Mutations in a minibinder designed against the Pca regulon regulatory protein

The target was the Pca regulon regulatory protein from Pseudomonadota, possibly represented here by a single domain. All structures and binding effects were computed with a model rather than measured.

Target sequence: MVQGDRQFVDALARGLAILECLSRSHQPIGNRAISDAVGLAPSTVSRLTHTLSVLGYIRPTGTGRAYELTPKSLTLGYPVLAGLNLRDRARPHLEALSRKTGETAALAIRDGMYCTFVAVVQGTNMVSVRLATGGRLRMQVSAAGIALIAALPVQERRALAGRLRADLTRRGESTEEFDSALDACLANGFATIRNSWKEGIGGVAVPISFQDETAALTIPVATGSVSEAQMRGEIAELLMHEANAF

The site centered on the target's Thr124 to Leu131 segment, which includes a β-strand. Around it lay Arg24, His26 and Gln27, a strand bearing Arg136 to Arg138, and the stretch from Trp197 to Ile201. The binder had 93 residues, and each variant was compared with its parent sequence, the best design up to that point.

Starting binder sequence: SATLKVNMNVLGKKKTVIFSSDEDRTEKLEAKDKDGNKYSITASVKDGTLTITLKYYNKKGKPKEKTVKVKIDDDSYLFEISAPVREGQKDDQ

Predicted structure:
């Protein structure tokens, strides 16, 4: 039984929500935009952004009316990346995948019910999807997530899939596409998602493991630029080829 | 409102636009090669859907066009679209 009202510190949670809001923004944003995005009163946001600025995690831009994260924020994430042995080992494989396809290639790891991109080589094709290191995506809606689920031992996979299905149902989203994608991945050794999470976006992924670490190699694509046949053929074959080196 | 960042590049000329799902908007970037051939990217949002149209010339000098559509919603912050249009572009991908 959770006793969140006595042990849960609202001010801390709200401050972290502001940092997360800024991490998701394509540009510096001001207190009003932050207030709208996090659902907090303007006066609450003003006090929190003041505190975060005094602590050095955010700073005003040259205009003085918007905030951006400072390099101090990197100190929170870098140790996680530095502790991942698969990151350095995967780098040449990601480079080969991106060179051969012209698409973005990324390494994803599991974090609970999410996957997080921890290494990215951006694609050079005429239309490509760029990913940010540190980006998080629900496992049940991503090719990388499906590959990570498929790589689990049967009992753990069933338990996780059940929780992910329940989350889809809670959000009013289809479980049939998730189930179909997972079944296909188990049968074929690679995962595909195409237009079902987001119109115009797709992805292909395969699981890898090294020294008891498990991750996924993934290639996100713009589906108006990359056909399903390319995803299931050349791209999947290249991914499986590189995955065999692990 | 949801946003999506688009990085347009036509023959080295660059333009970055952040589109909103709540605002219909069109942005264009054009450049010509040494022979006067026009290359362009038109990025247009209508009713929350981004349409990118690229006009370019392939290695044989023939004019080509590619169109890509992407929906903008709350998850679009997870990625950006990059559209680098170059001379001598291969058509197969």

The first variant carried Leu4Ser, at a position in the binder's first strand that only grazed target His26. With Leu4Ser installed, the binder was predicted to be inferior. Ser4 grazed the same histidine, and binder Val85 lost contact with target Met126. These small differences did not explain the result, although serine may support a strand less well than leucine.

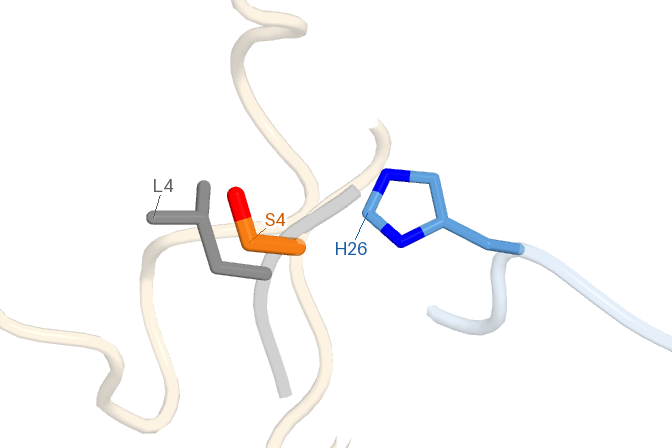
Leu4Ser beside target His26, with the old side chain in gray, the new one in orange and target residues in blue. Dashes in these pictures mark polar contacts in a single prediction; the discussion ignores those that don't recur across predictions.

Ile81Val altered the binder strand that paired with the target, where Ile81 lightly touched target Val127, Ser128, Val129 and Ile201. The computed effect on binding was negative. Val81 reached only Val127 and Ser128, and the Val85 contact was again lost. Removing one carbon probably left this hydrophobic patch less well filled.

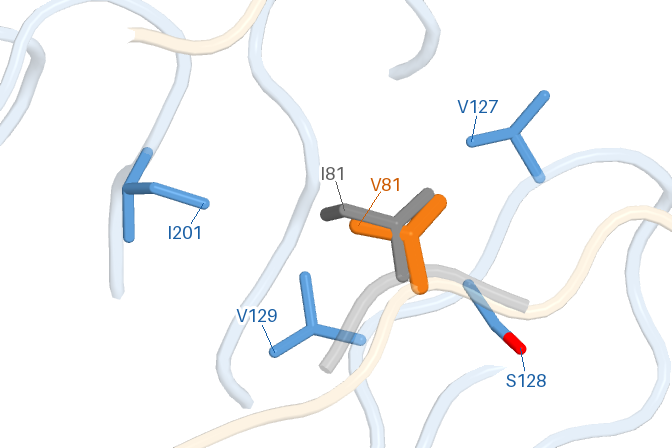
Ile81Val with target Val127, Ser128, Val129 and Ile201.

Ser82Thr replaced a residue that made a backbone hydrogen bond with target Ser128 and lay against target Arg130. According to the prediction, it made the binder worse at holding the target. Thr82 kept the hydrogen bond, but the Arg130 contact disappeared, as did that of Val85. A branched side chain may fit poorly beside the arginine.

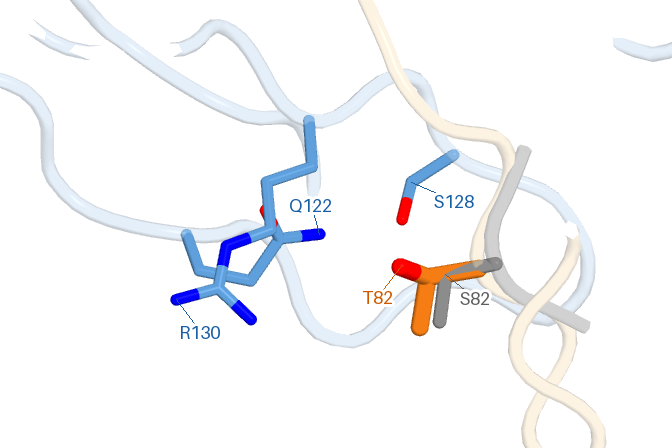
Ser82Thr with target Gln122, Ser128 and Arg130.

Ser82Arg put a long, basic side chain in place of the same serine. With it installed, the binder was predicted to be far inferior. Arg82 retained both of the serine's contacts, while Val85 again left Met126. The new positive charge sat close to target Arg130, making repulsion the likely cause.

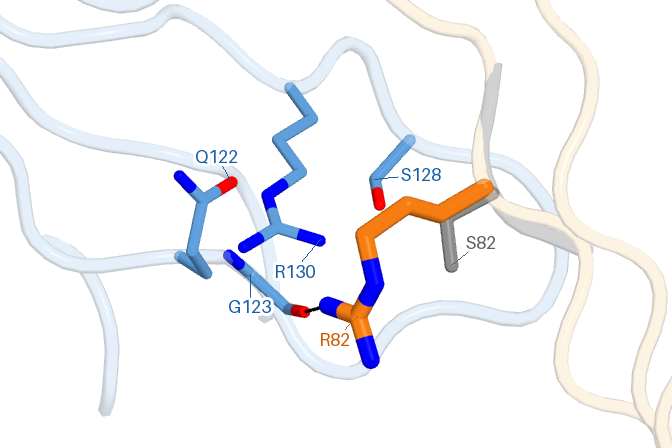
Ser82Arg with target Gln122, Gly123, Ser128 and Arg130.

Phe79Val changed the loop just before the pairing strand, where Phe79 rested against target Val129, Trp197, Lys198 and Ile201. The modelled effect on binding was negative. Val79 kept Val129 and Trp197 but did not reach the other two, suggesting that this largely nonpolar surface needed a bigger side chain.

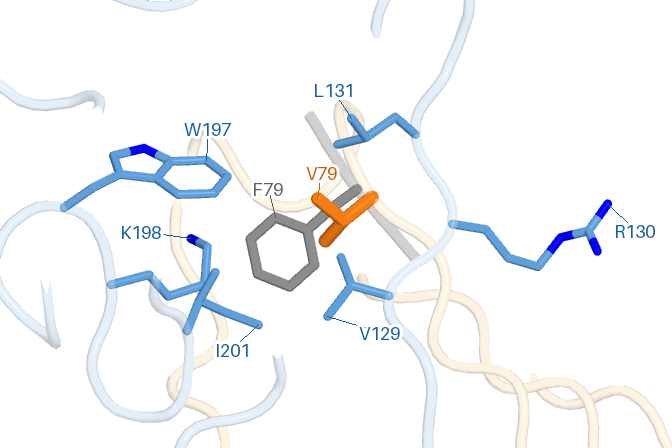
Phe79Val with target Val129, Arg130, Leu131, Trp197, Lys198 and Ile201.

The next variant combined Tyr56Phe, Tyr77Gln and Ile81Val. Tyr56 had contacted target Met126, Tyr77 had lain against Arg24 from the binder's helix, and Ile81 had grazed the hydrophobic patch. The prediction made this binder much worse at holding the target. Phe56 kept Met126 and Gln77 touched Arg24 and His26, but Val81 brushed only Ser128. Binder Lys66 and Leu78 also lost target Met126 and Trp197, respectively. Ile81Val, unfavorable alone, probably contributed, though the other mutations were not tested separately.

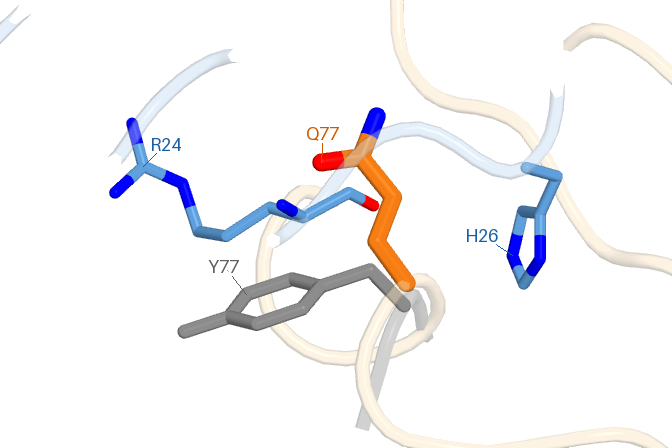
Tyr77Gln with target Arg24 and His26.

Leu78Ala shortened a helix residue that had been in contact with target Arg136, Leu137 and Trp197. With Leu78Ala installed, the binder was predicted to be superior, and this variant became the parent sequence. Ala78 lightly touched target Arg130, Leu131, Ala132, Arg136 and Leu137. Binder Asp75 and Phe79 parted from Trp197, and Asp75 formed a salt bridge with target Arg138. The smaller side chain may have let the helix settle into a better position.

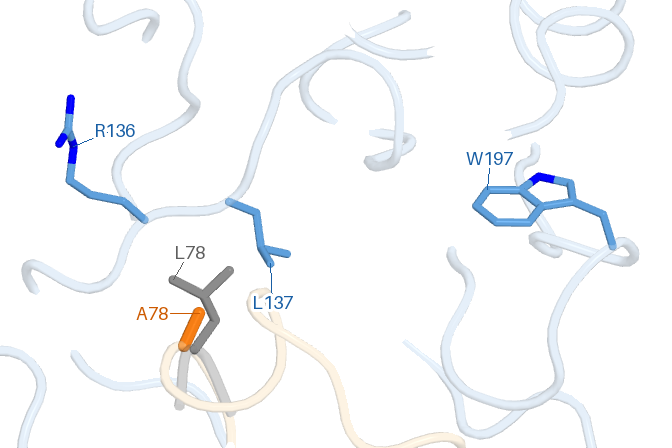
Leu78Ala with target Arg136, Leu137 and Trp197.

Glu80Asp shortened a residue that made both a backbone hydrogen bond and a salt bridge with target Arg130. The predicted effect on binding was negative. Asp80 kept both and also lay against the arginine, so the contacts gave no explanation. Aspartate's low preference for β-strands may have played a part.

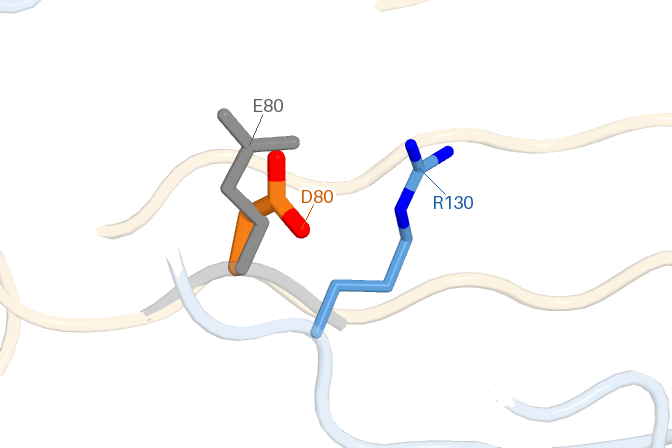
Glu80Asp with target Arg130.

Pro84Val altered a position farther along the pairing strand, where the proline rested on target Asn125 and Met126. According to the prediction, it made the binder better at holding the target, and it was carried forward. Val84 formed a backbone hydrogen bond with Met126, and binder Asp75 and Phe79 regained Trp197. Proline lacks an amide hydrogen, so replacing it probably allowed the pairing to extend. Val85 lost Met126 here too, suggesting that this contact mattered little.

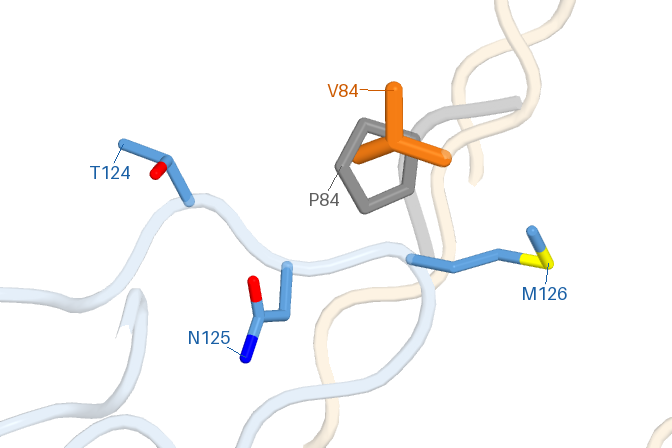
Pro84Val with target Thr124, Asn125 and Met126.

Phe79Arg, Glu80Val and Val84Asp were introduced together. In the parent sequence, Phe79 covered the target surface between Val129 and Ile201, while Glu80 and Val84 made backbone hydrogen bonds with Arg130 and Met126. With these mutations installed, the binder was predicted to be inferior. Both backbone bonds survived, but Arg79 turned away to hydrogen-bond with target Arg24 and His26. Binder Asp73 lost its salt bridge with target Lys198, and Asp75 left Trp197. Vacating the phenylalanine's site was a plausible cause, consistent with Phe79Val, but was not isolated.

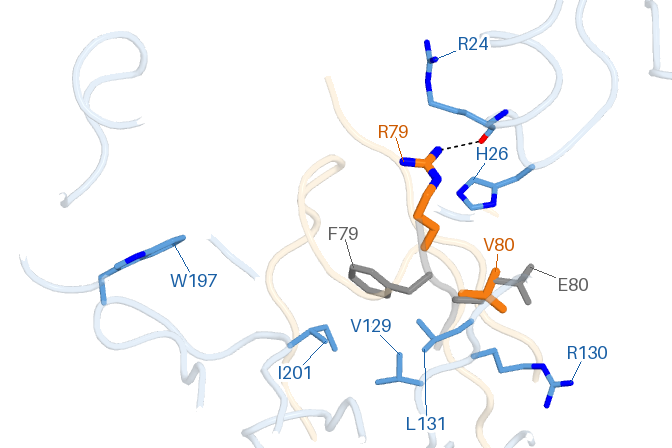
Phe79Arg and Glu80Val with target Arg24, His26, Val129, Arg130, Leu131, Trp197 and Ile201.

Another variant combined Leu54Asp, Ala78Gly and Gln89Asp. Leu54 had contacted target Met126 and Val127, Ala78 had touched Leu137, and Gln89 had lain against Met126. The computed effect on binding was negative. Asp54 retained only Met126, Asp89 had no lasting contact, and Gly78 exchanged Leu137 for a backbone hydrogen bond with Ala132. Binder Asp75 gained a salt bridge with target Arg171 but also approached the like-charged Glu173. Placing acids near a hydrophobic surface may have outweighed the new bonds, although no single mutation could be blamed.

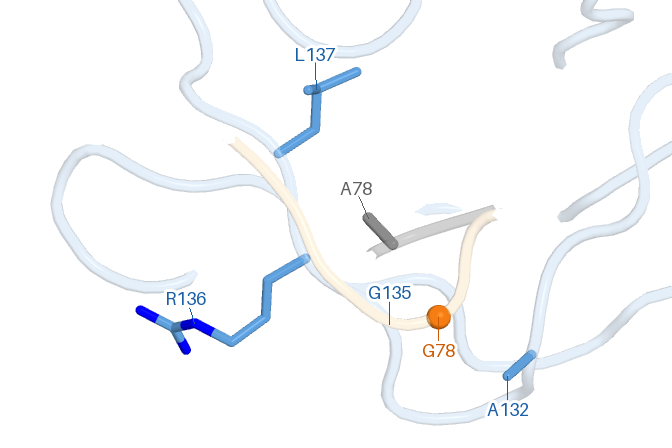
Ala78Gly with target Ala132, Gly135, Arg136 and Leu137.

Asn37Lys, Tyr77His and Glu80Gly were then tested together. Asn37 had no persistent target contact, Tyr77 lay against target Arg24, and Glu80 paired with Arg130 through its backbone. The prediction made this binder better at holding the target, and all three mutations entered the parent sequence. Lys37 stayed clear of the target, while His77 and Gly80 preserved their predecessors' contacts. Binder Asp75 moved from Trp197 to Leu137 and Lys198, near Glu173, and Lys66 left Met126. The contacts did not clearly explain the gain, but the design evidently tolerated having no acid at position 80.

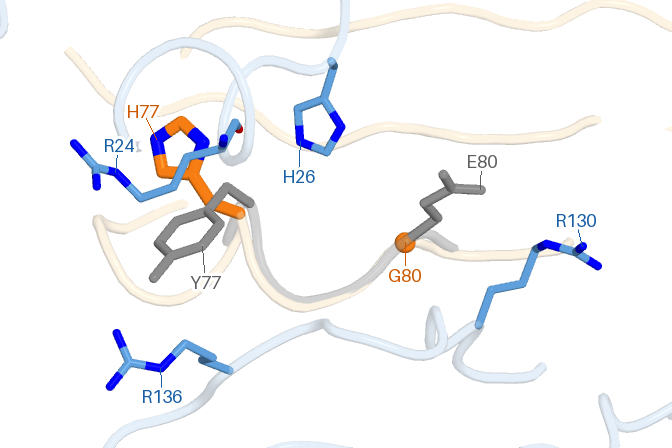
Glu80Gly and Tyr77His with target Arg24, His26, Arg130 and Arg136.

Ser82Asp placed an acid at the binder position that paired with target Ser128 and touched Arg130. With it installed, the binder was predicted to be roughly equivalent, and the parent sequence was retained. Asp82 kept those contacts and added a salt bridge with Arg130 and a hydrogen bond with Gln122, while binder Lys66 regained Met126. The charge appeared to suit this position better than arginine's had, but the cost of shedding water or a poorer fit to the strand may have offset the new bonds.

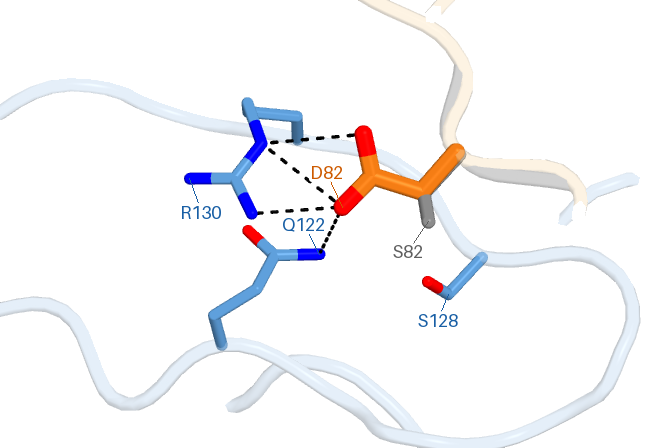
Ser82Asp with target Gln122, Ser128 and Arg130.

Lys69Ser changed a binder strand residue that lay against target Glu199. The modelled effect on binding was about neutral, and the mutation was not kept. Ser69 only brushed Glu199 and Gly200, and binder Asp75 was no longer close to Glu173. The lysine had formed no salt bridge with Glu199 and probably contributed little.

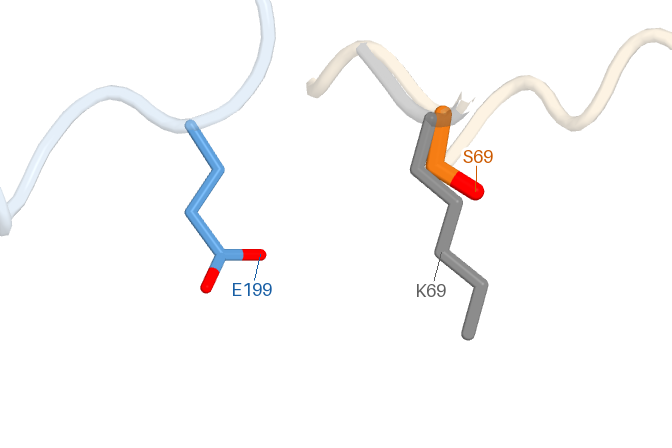
Lys69Ser with target Glu199.

Lys66Arg, Lys69Pro and Arg86Phe were combined in one variant. Lys66 had grazed target Ser225, Lys69 had touched Glu199, and Arg86 had hydrogen-bonded to the backbone of Thr124. According to the prediction, these mutations made the binder worse at holding the target. Arg66 reached Met126, but Pro69 only skimmed Gly200 and Phe86 made no stable contact. Binder Val70 and Asp75 lost Gly200 and Lys198, respectively. The missing Thr124 bond and distortion of the strand by proline were both possible causes.

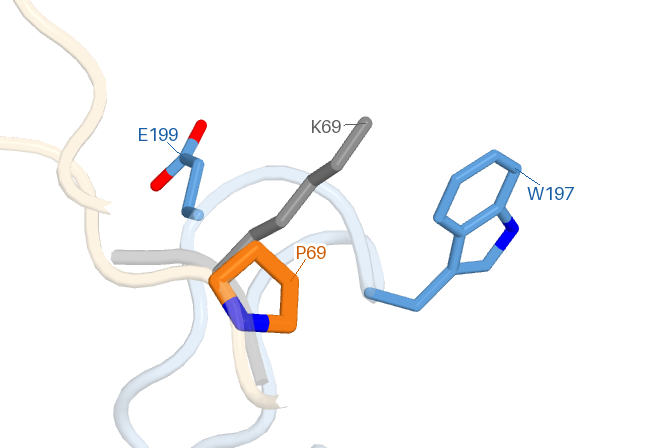
Lys69Pro with target Trp197 and Glu199.

The best design carried Asn37Lys, Tyr77His, Leu78Ala, Glu80Gly and Pro84Val. Its predicted binding was far better than that of the starting design, and its interface was modelled with confidence.

Final binder sequence: SATLKVNMNVLGKKKTVIFSSDEDRTEKLEAKDKDGKKYSITASVKDGTLTITLKYYNKKGKPKEKTVKVKIDDDSHAFGISAVVREGQKDDQ

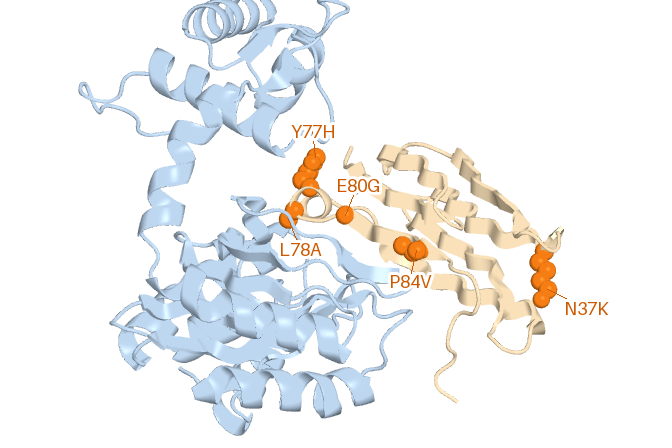
The final complex, with the target in pale blue, the binder in pale orange and side chains that differ from the start as orange spheres.

Overall, the predictions favored a binder whose positions 80, 82 and 84 paired through the backbone with target Arg130, Ser128 and Met126, with valine preferred to proline at 84. They favored a large hydrophobic residue at 79 against target Val129 and Ile201, isoleucine over valine at 81, alanine over leucine at 78 beside Leu137, and serine or aspartate at 82. The best design also kept nonpolar contacts from Leu54, Tyr56 and Val68 to target Met126 or Val127, salt bridges from Asp73 and Asp75 to Lys198 or Arg138, and the Arg86 bond to Thr124, although none was tested alone. The changes to avoid, by these predictions, were threonine and especially arginine at 82, aspartate at 80, serine at 4, and smaller side chains at 79 and 81.